# Mutating a nanobody against a four helix bundle protein

The target was a four helix bundle protein: MHNFKELKVWLQGISLSRLIFEITKAFPSEHKFSLDSQMFRSAISIPSNIAEGCSRKSEKDFRRFLDIALGSSFELETQIIIAKEVDLVTQEQYSELIYKTAEIQKMLNGLIKCLNS

The starting nanobody, numbered sequentially along its chain, was: EVQLVESGGGLVQPGGSLRLSCAASGFKLRLFYMSWVRQAPGKGLEWIGRIEYDGSTEYNPSLESLVTISRDNSKNTLYLQMNSLRAEDTATYYCAREIYTESPNPLDALNYWGQGTTVTVSS

Folding the sequences together gives this model.
């Protein structure tokens, strides 16, 4: 397998995780151990599963971990939407997070499709 | 060792067509976004377009009608089809591999480059 640190989708996953950490760090203390923790866990799961998939010998196993990463991205998207609905993020933060999450989802879907062929 | 080797350049008459190839080794093409870039003599770099994981493509709007990017993952080879060539399309053409960047300039995302192949459009 290739070095996972060279993959565009992994690097974007790292960037999204950093952004989630920075945004959720500012959440009021009553939300610090609930939504912020869940969002960060979902965010770091994305690049973590991409990296784990890269260690696998078969493309089938690699694809399986990309599917898990994609699932984590849907979970994170849901949490971002909730954060906006309860006014924990600004419109600008929301728009950036949704855009970056959608970009990662597109990349994951593209890789999954390409590995099936 | 990552290598990108372009080929297929040469002399072509105005209005002609040419297909360039980029043979990749040391990595699997399908796992990376790949770009074509050109540099006319005495000019700066001009991004032509990219191909994404799913085979979809994005082009510099000024070149979109003239070019088609494709790949053959089984041969690990990237292609650039150019049509209706004009003298201003004379340039060295490079393929390059993308890495993530937050810059809006697509040239900033390119971290491995081929040596280039020269296309001359001349009557």
């Amino acid at each position: 397998m290739h070095n996972f640190k060279e993959l565009k989708v992994w690097l974007q996953g790292i960037s999204l995780s950093r952004l989630i950490f920075e945004i959720t760090k500012a959440f009021p203390s009553e939300h610090k151990f609930s939504l912020d923790s869940q969002m960060f866990r979902s965010a770091i799961s994305i690049p973590s599963n991409i990296a784990e998939g890269c260690s696998r010998k078969s493309e089938k196993d690699f694809r399986r971990f990309l599917d898990i990463a994609l699932g984590s991205s849907f979970e994170l998207e849901t949490q971002i939407i909730i954060a906006k609905e309860v006014d924990l993020v600004t419109q600008e933060q929301y728009s950036e997070l949704i855009y970056k999450t959608a970009e990662i989802q597109k990349m994951l879907n593209g890789l999954i499709k390409c590995l099936n062929s | 060792e990552v290598q990108l080797v372009e080929s297929g350049g040469g002399l072509v008459q105005p209005g002609g067509s040419l297909r360039l190839s980029c043979a990749a080794s040391g990595f699997k093409l399908r796992l990376f976004y790949m770009s074509w870039v050109r540099q006319a003599p005495g000019k700066g770099l001009e991004w032509i377009g990219r191909i994404e994981y799913d085979g979809s493509t994005e082009y510099n709007p000024s070149l979109e009608s003239l070019v088609t990017i494709s790949r053959d993952n089984s041969k690990n080879t990237l292609y650039l089809q150019m049509n209706s060539l004009r003298a201003e399309d004379t340039a060295t053409y490079y393929c390059a591999r993308e890495i993530y960047t937050e810059s809006p300039n697509p040239l900033d995302a390119l971290n491995y480059w081929g040596q280039g192949t020269t296309v001359t459009v001349s009557s």

None of these binders was made or tested, so every structure and binding effect below is a prediction.

## The CDR1 and CDR2 loops and the base of CDR3

L31V with Y53I appeared highly detrimental to predicted binding. In the starting design, Leu31 in CDR1 rested against the target's His2. Tyr53 in CDR2 lay across the target's Val9, Met107, Gly110 and Leu111 and hydrogen-bonded to the Val9 backbone. The mutant could not be placed reliably on the target, so neither mutation could be singled out. The starting design remained the incumbent, the best so far.

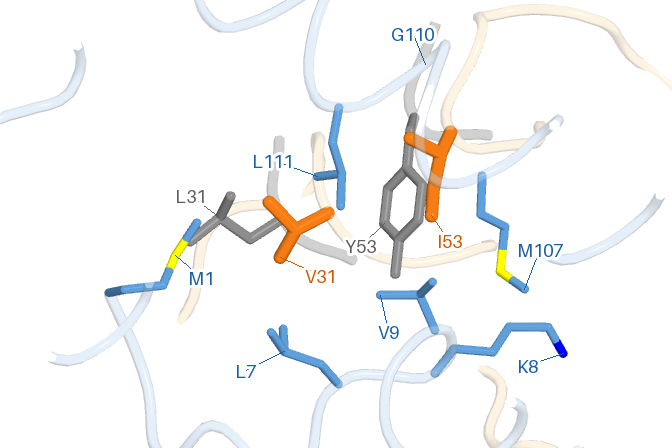
Y53I and L31V near target Leu7, Val9, Met107 and Leu111, with old side chains gray, new ones orange and target residues blue. Dashes in these pictures mark polar contacts in a single prediction; the text follows the consensus of the predictions, so the two can differ.

Predicted binding after Y53F and Y112L was weaker. Phe53 still covered the target's Met107, Gly110 and Leu111 but, lacking the hydroxyl, lost its hold on Val9. Leu112 gave up the tyrosine's faint contact with target Glu6, and the binder's Lys28 left target His2. Any of these losses could have mattered.

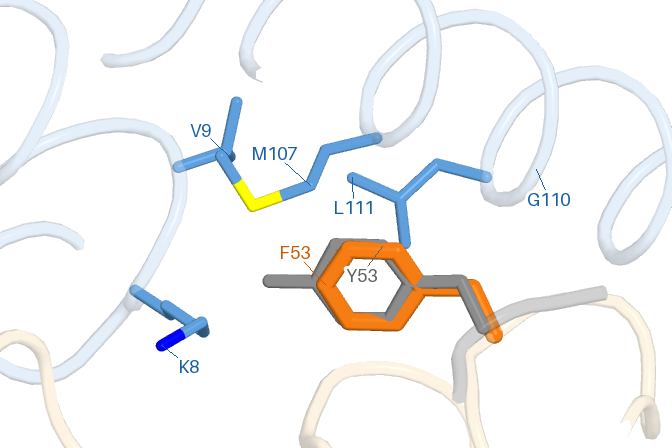
Y53F beside target Val9, Met107, Gly110 and Leu111.

When G26E and R97K were modeled, the complex was destabilized. Lys97 kept the salt bridge that arginine had made with target Glu6, while Glu26 grazed target Met1 and His2, where glycine had made no lasting contact. These contacts did not explain the decline.

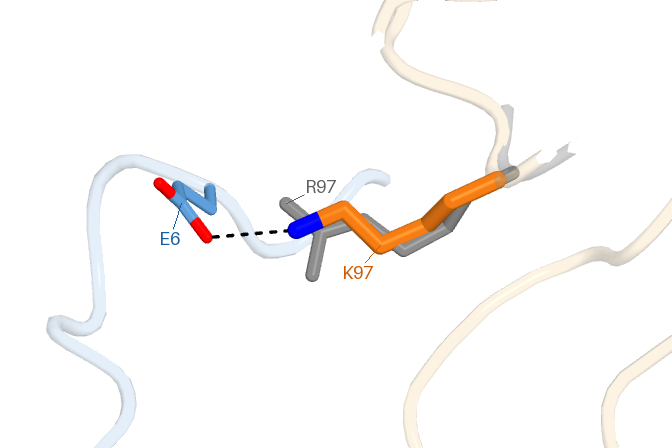
R97K beside target Glu6.

## The aromatic residues of CDR3 and CDR2

For the mutant carrying Y100F and T101S, expected binding was stronger than the incumbent's. Phe100 lay along target Leu11, Gln12 and Ser15 as tyrosine had, without the hydrogen bond to Ser15, which suggested that the ring mattered more than its hydroxyl. Position 101 had no persistent contact before or after. Elsewhere, the binder's Ile99 gained a backbone hydrogen bond to target Lys8, and its Lys28 came away from target His2. Both mutations were carried forward.

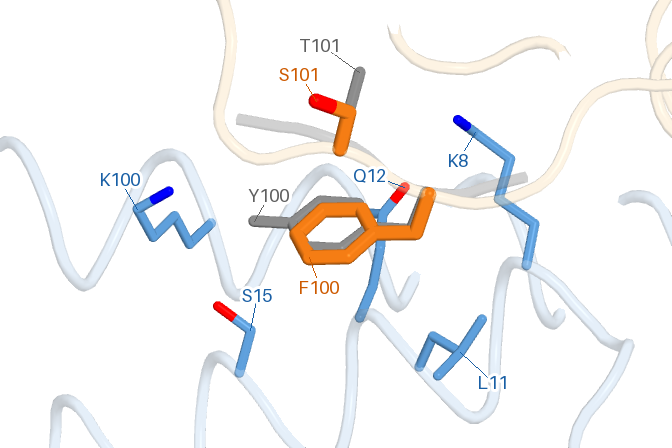
Y100F and T101S with target Lys8, Leu11, Gln12 and Ser15.

If tested, Y53I with R97K would be expected to finish far behind the new incumbent. There, Tyr53 sat on target Met107, Gly110 and Leu111, and Arg97 paired with target Glu6. The mutant had no dependable bound arrangement. Glycine leaves a shallow spot on a helix, which a flat ring may cover better than branched isoleucine, though R97K could also have contributed.

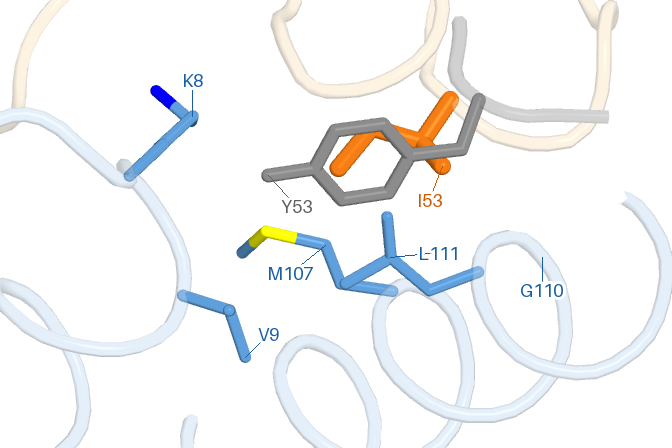
Y53I with target Met107, Gly110 and Leu111.

Y53N was tried alone, and modeled binding dropped sharply. Asn53 still touched target Gly110 and Leu111, but traded packing against Met107 for a hydrogen bond to its backbone. The binder's Leu31 settled onto target Leu111, while its Ile99 lost the backbone bond to target Lys8. With no second mutation involved, this was the clearest sign that a small polar group could not replace the ring's broad, mostly nonpolar surface.

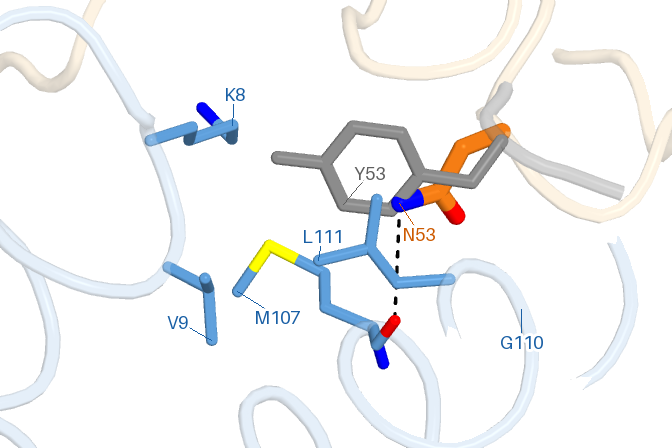
Y53N with target Met107, Gly110 and Leu111.

## The CDR1 edge

K28Y with L31S appeared very harmful to predicted binding. Tyr28 exchanged lysine's salt bridge to target Glu59 for packing against target Met1 and His2. Leu31 had brushed target His2, Leu7, Leu111 and Leu115, whereas serine only grazed Leu7 and Leu111. Losing a charge pair and a greasy side chain plausibly outweighed the new packing.

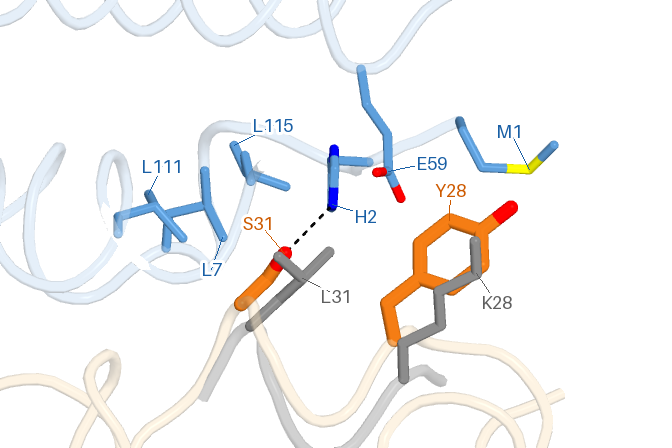
L31S and K28Y among target Met1, His2, Leu7, Glu59 and Leu111.

## The rings and their neighbors

Computed binding after Y53F and F100A was much weaker. The incumbent's Tyr53 covered the patch around target Gly110, and its Phe100 covered target Leu11, Gln12 and Ser15. No trustworthy placement emerged for the mutant. Alanine's methyl group was probably too small to stand in for a ring, but its effect was not isolated.

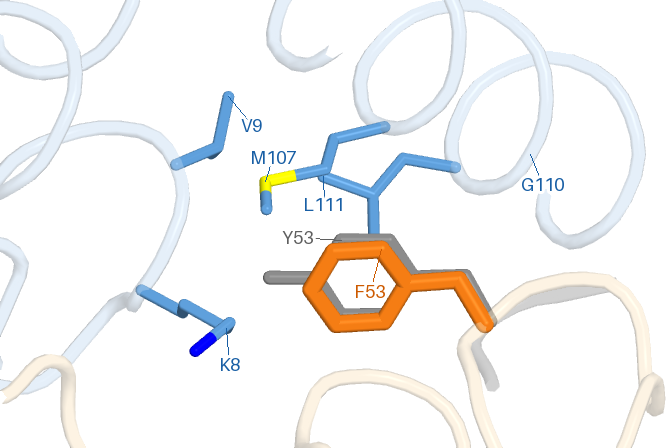
Y53F near target Val9, Met107, Gly110 and Leu111.

When Y53V and E98H were modeled, the complex was greatly destabilized. The pair removed both the ring lying on target Met107, Gly110 and Leu111 and the negative charge facing target Lys8. Either loss could have been costly, and the mutant's position was too uncertain to reveal new contacts.

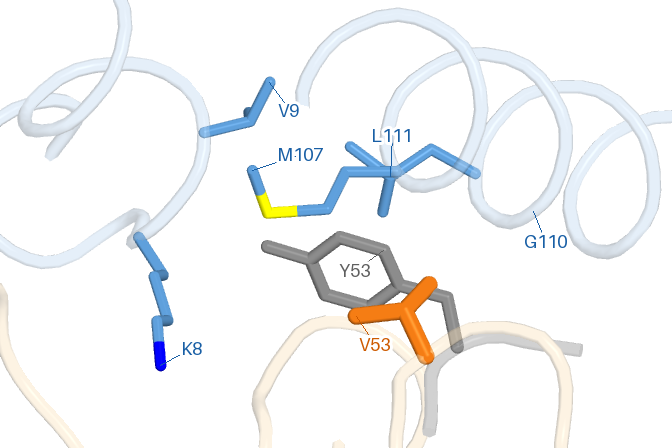
Y53V near target Met107, Gly110 and Leu111.

For D54T with F100Q, expected binding was far weaker than the incumbent's. Thr54 pressed against target Gly110 and Lys113, which aspartate had only skimmed. Gln100 kept contact with target Leu11 and Gln12 but lost Ser15. A flexible polar chain may have covered this helix less well than a ring, although D54T could have shared the blame.

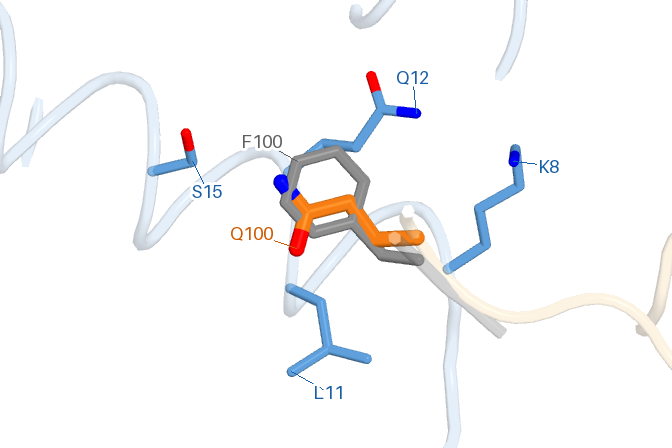
F100Q beside target Leu11, Gln12 and Ser15.

## The acidic residues of CDR3

In a test, E98Y with I99F would be predicted to trail the incumbent. Tyr98 lost glutamate's salt bridge to target Lys8 and found no stable partner. Phe99 stayed on target Leu11 but lost the backbone hydrogen bond to Lys8. The binder's Leu31 gained contact with target Phe62, apparently too little to offset the loosened grip on Lys8.

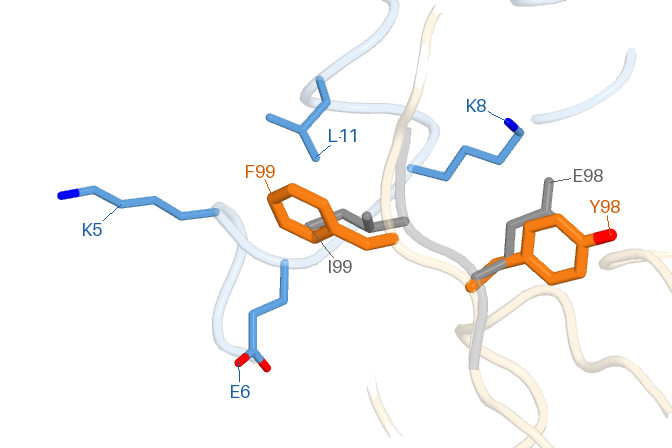
I99F and E98Y with target Glu6, Lys8 and Leu11.

L31T and E98D were tried together, and modeled binding fell. The shorter Asp98 preserved the salt bridge to target Lys8, and Thr31 replaced leucine's light contacts with firmer packing on target Leu111. The binder's Tyr53 gained target Val9, while its Phe32 lost target Leu7. These mixed changes offered no clear cause.

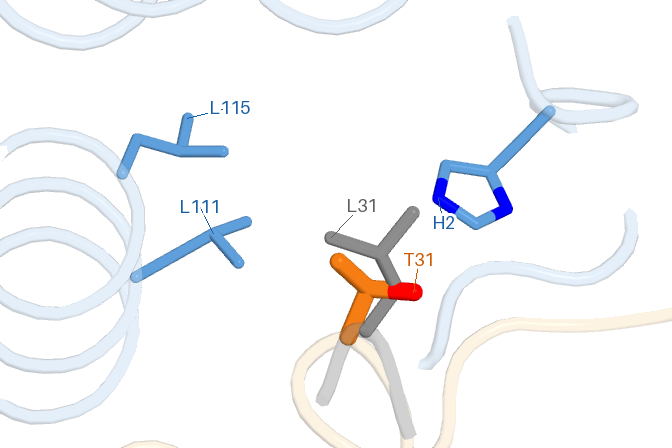
L31T near target His2, Leu111 and Leu115.

L31V with E102Y appeared detrimental to predicted binding. Val31 sat more firmly on target His2 and Leu111 than leucine had. Glu102 had hydrogen-bonded to target Ser15 and formed a salt bridge with target Arg18, whereas Tyr102 leaned on Ser15 and hydrogen-bonded to Arg18. Trading a charge pair for a neutral partner was a possible cost, though L31V was never tried alone.

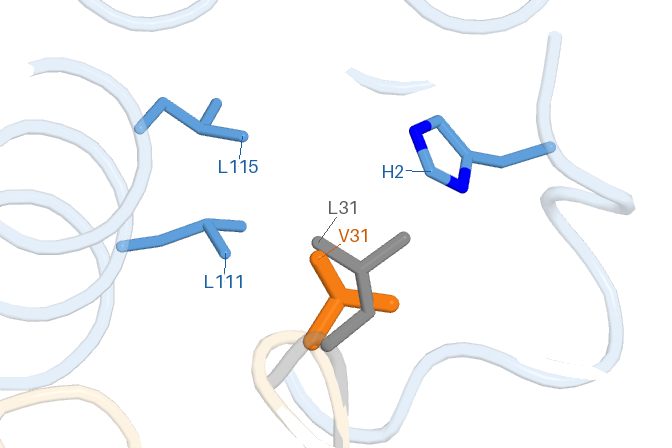
L31V near target His2, Leu111 and Leu115.

## Charged positions in CDR1 and CDR2

Predicted binding after R30K and E52Q was stronger. Lys30 retained arginine's salt bridge to target Glu59 and its contact with target Cys114. Gln52 turned the salt bridge with target Lys106 into a hydrogen bond. Nearby, the binder's Tyr53 gained packing on target Val9, and its Asp54 on target Gly110. A closer fit of CDR2 may have explained the gain, which could not be assigned to either mutation. Both joined the incumbent.

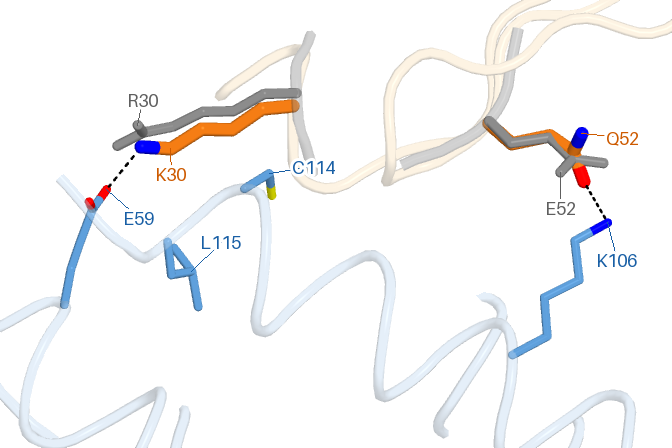
R30K and E52Q with target Glu59, Lys106 and Cys114.

## The CDR3 backbone and the interface rim

When I99S was modeled, the complex was stabilized. Serine gave up isoleucine's packing against target Glu6 and Leu11 but kept the backbone hydrogen bond to target Lys8. The contacts alone did not explain the improvement, though a smaller side chain may have let the loop sit more comfortably. I99S was carried forward.

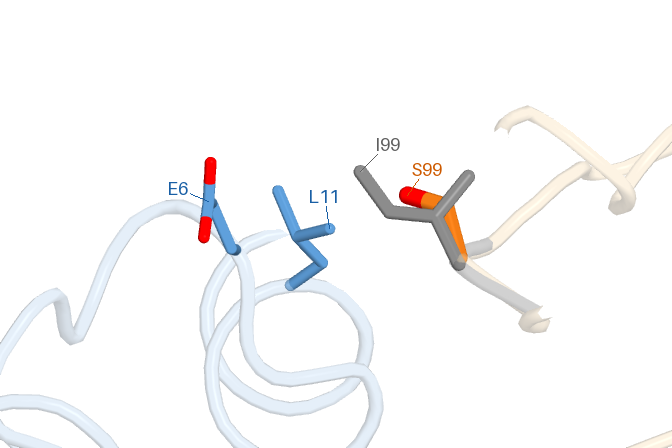
I99S beside target Glu6 and Leu11.

For G26V with D54T, expected binding was weaker than the incumbent's. Val26 lost glycine's glancing contact with target Met1. Thr54 kept aspartate's contact with target Gly110 and added Lys113. However, the binder's Tyr33 left target Met107, and its Tyr53 lost both its packing and its hydrogen bond to target Val9. Disturbing those tyrosines may have cost more than threonine gained, and neither mutation was kept.

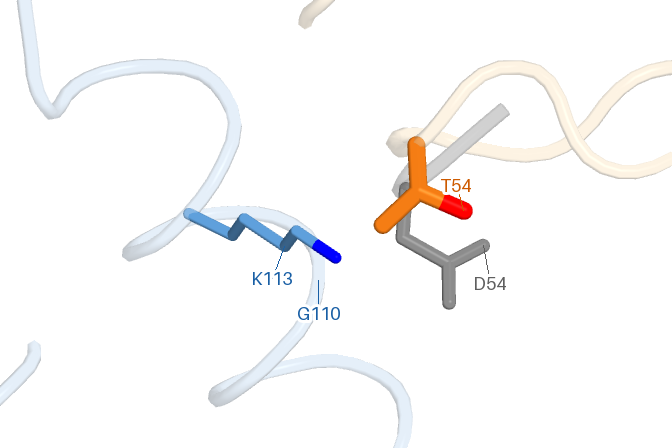
D54T beside target Gly110 and Lys113.

## The whole interface

The best design combined R30K, E52Q, I99S, Y100F and T101S. It was predicted to bind far better than the starting nanobody, and its interface was modeled with confidence.

Its sequence was: EVQLVESGGGLVQPGGSLRLSCAASGFKLKLFYMSWVRQAPGKGLEWIGRIQYDGSTEYNPSLESLVTISRDNSKNTLYLQMNSLRAEDTATYYCARESFSESPNPLDALNYWGQGTTVTVSS

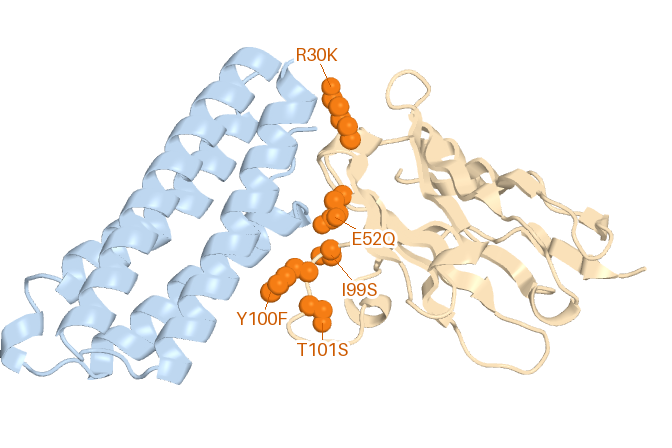
The final complex, with the target pale blue, the binder pale orange and the side chains that differ from the start shown as orange spheres.

The predictions favored aromatic rings at binder positions 53 and 100: tyrosine over target Val9, Met107, Gly110 and Leu111, and phenylalanine along target Leu11, Gln12 and Ser15. Every mutant that replaced Tyr53 fared worse, although only Y53N isolated that position. The binder's Phe32 and Tyr33 supplied further packing but were never varied.

Around the rings, the favored design matched the target's charges. Its Lys28 and Lys30 faced target Glu59, Arg97 faced target Glu6, Glu98 faced target Lys8, and Glu102 reached target Arg18 and Lys100. Neutral glutamine sufficed at position 52, with the binder's Glu58 pairing with target Lys106. At position 99, a small serine that preserved the backbone hydrogen bond was preferred to isoleucine.

The predictions argued against nonaromatic residues at 53 and 100 and against removing the charges at 28, 98 or 102. Smaller residues at 31, threonine at 54 and even the conservative R97K and E98D also appeared only in losing mutants. Most of these warnings came from paired mutations, so they were less certain than the preferences for Tyr53 and Ser99.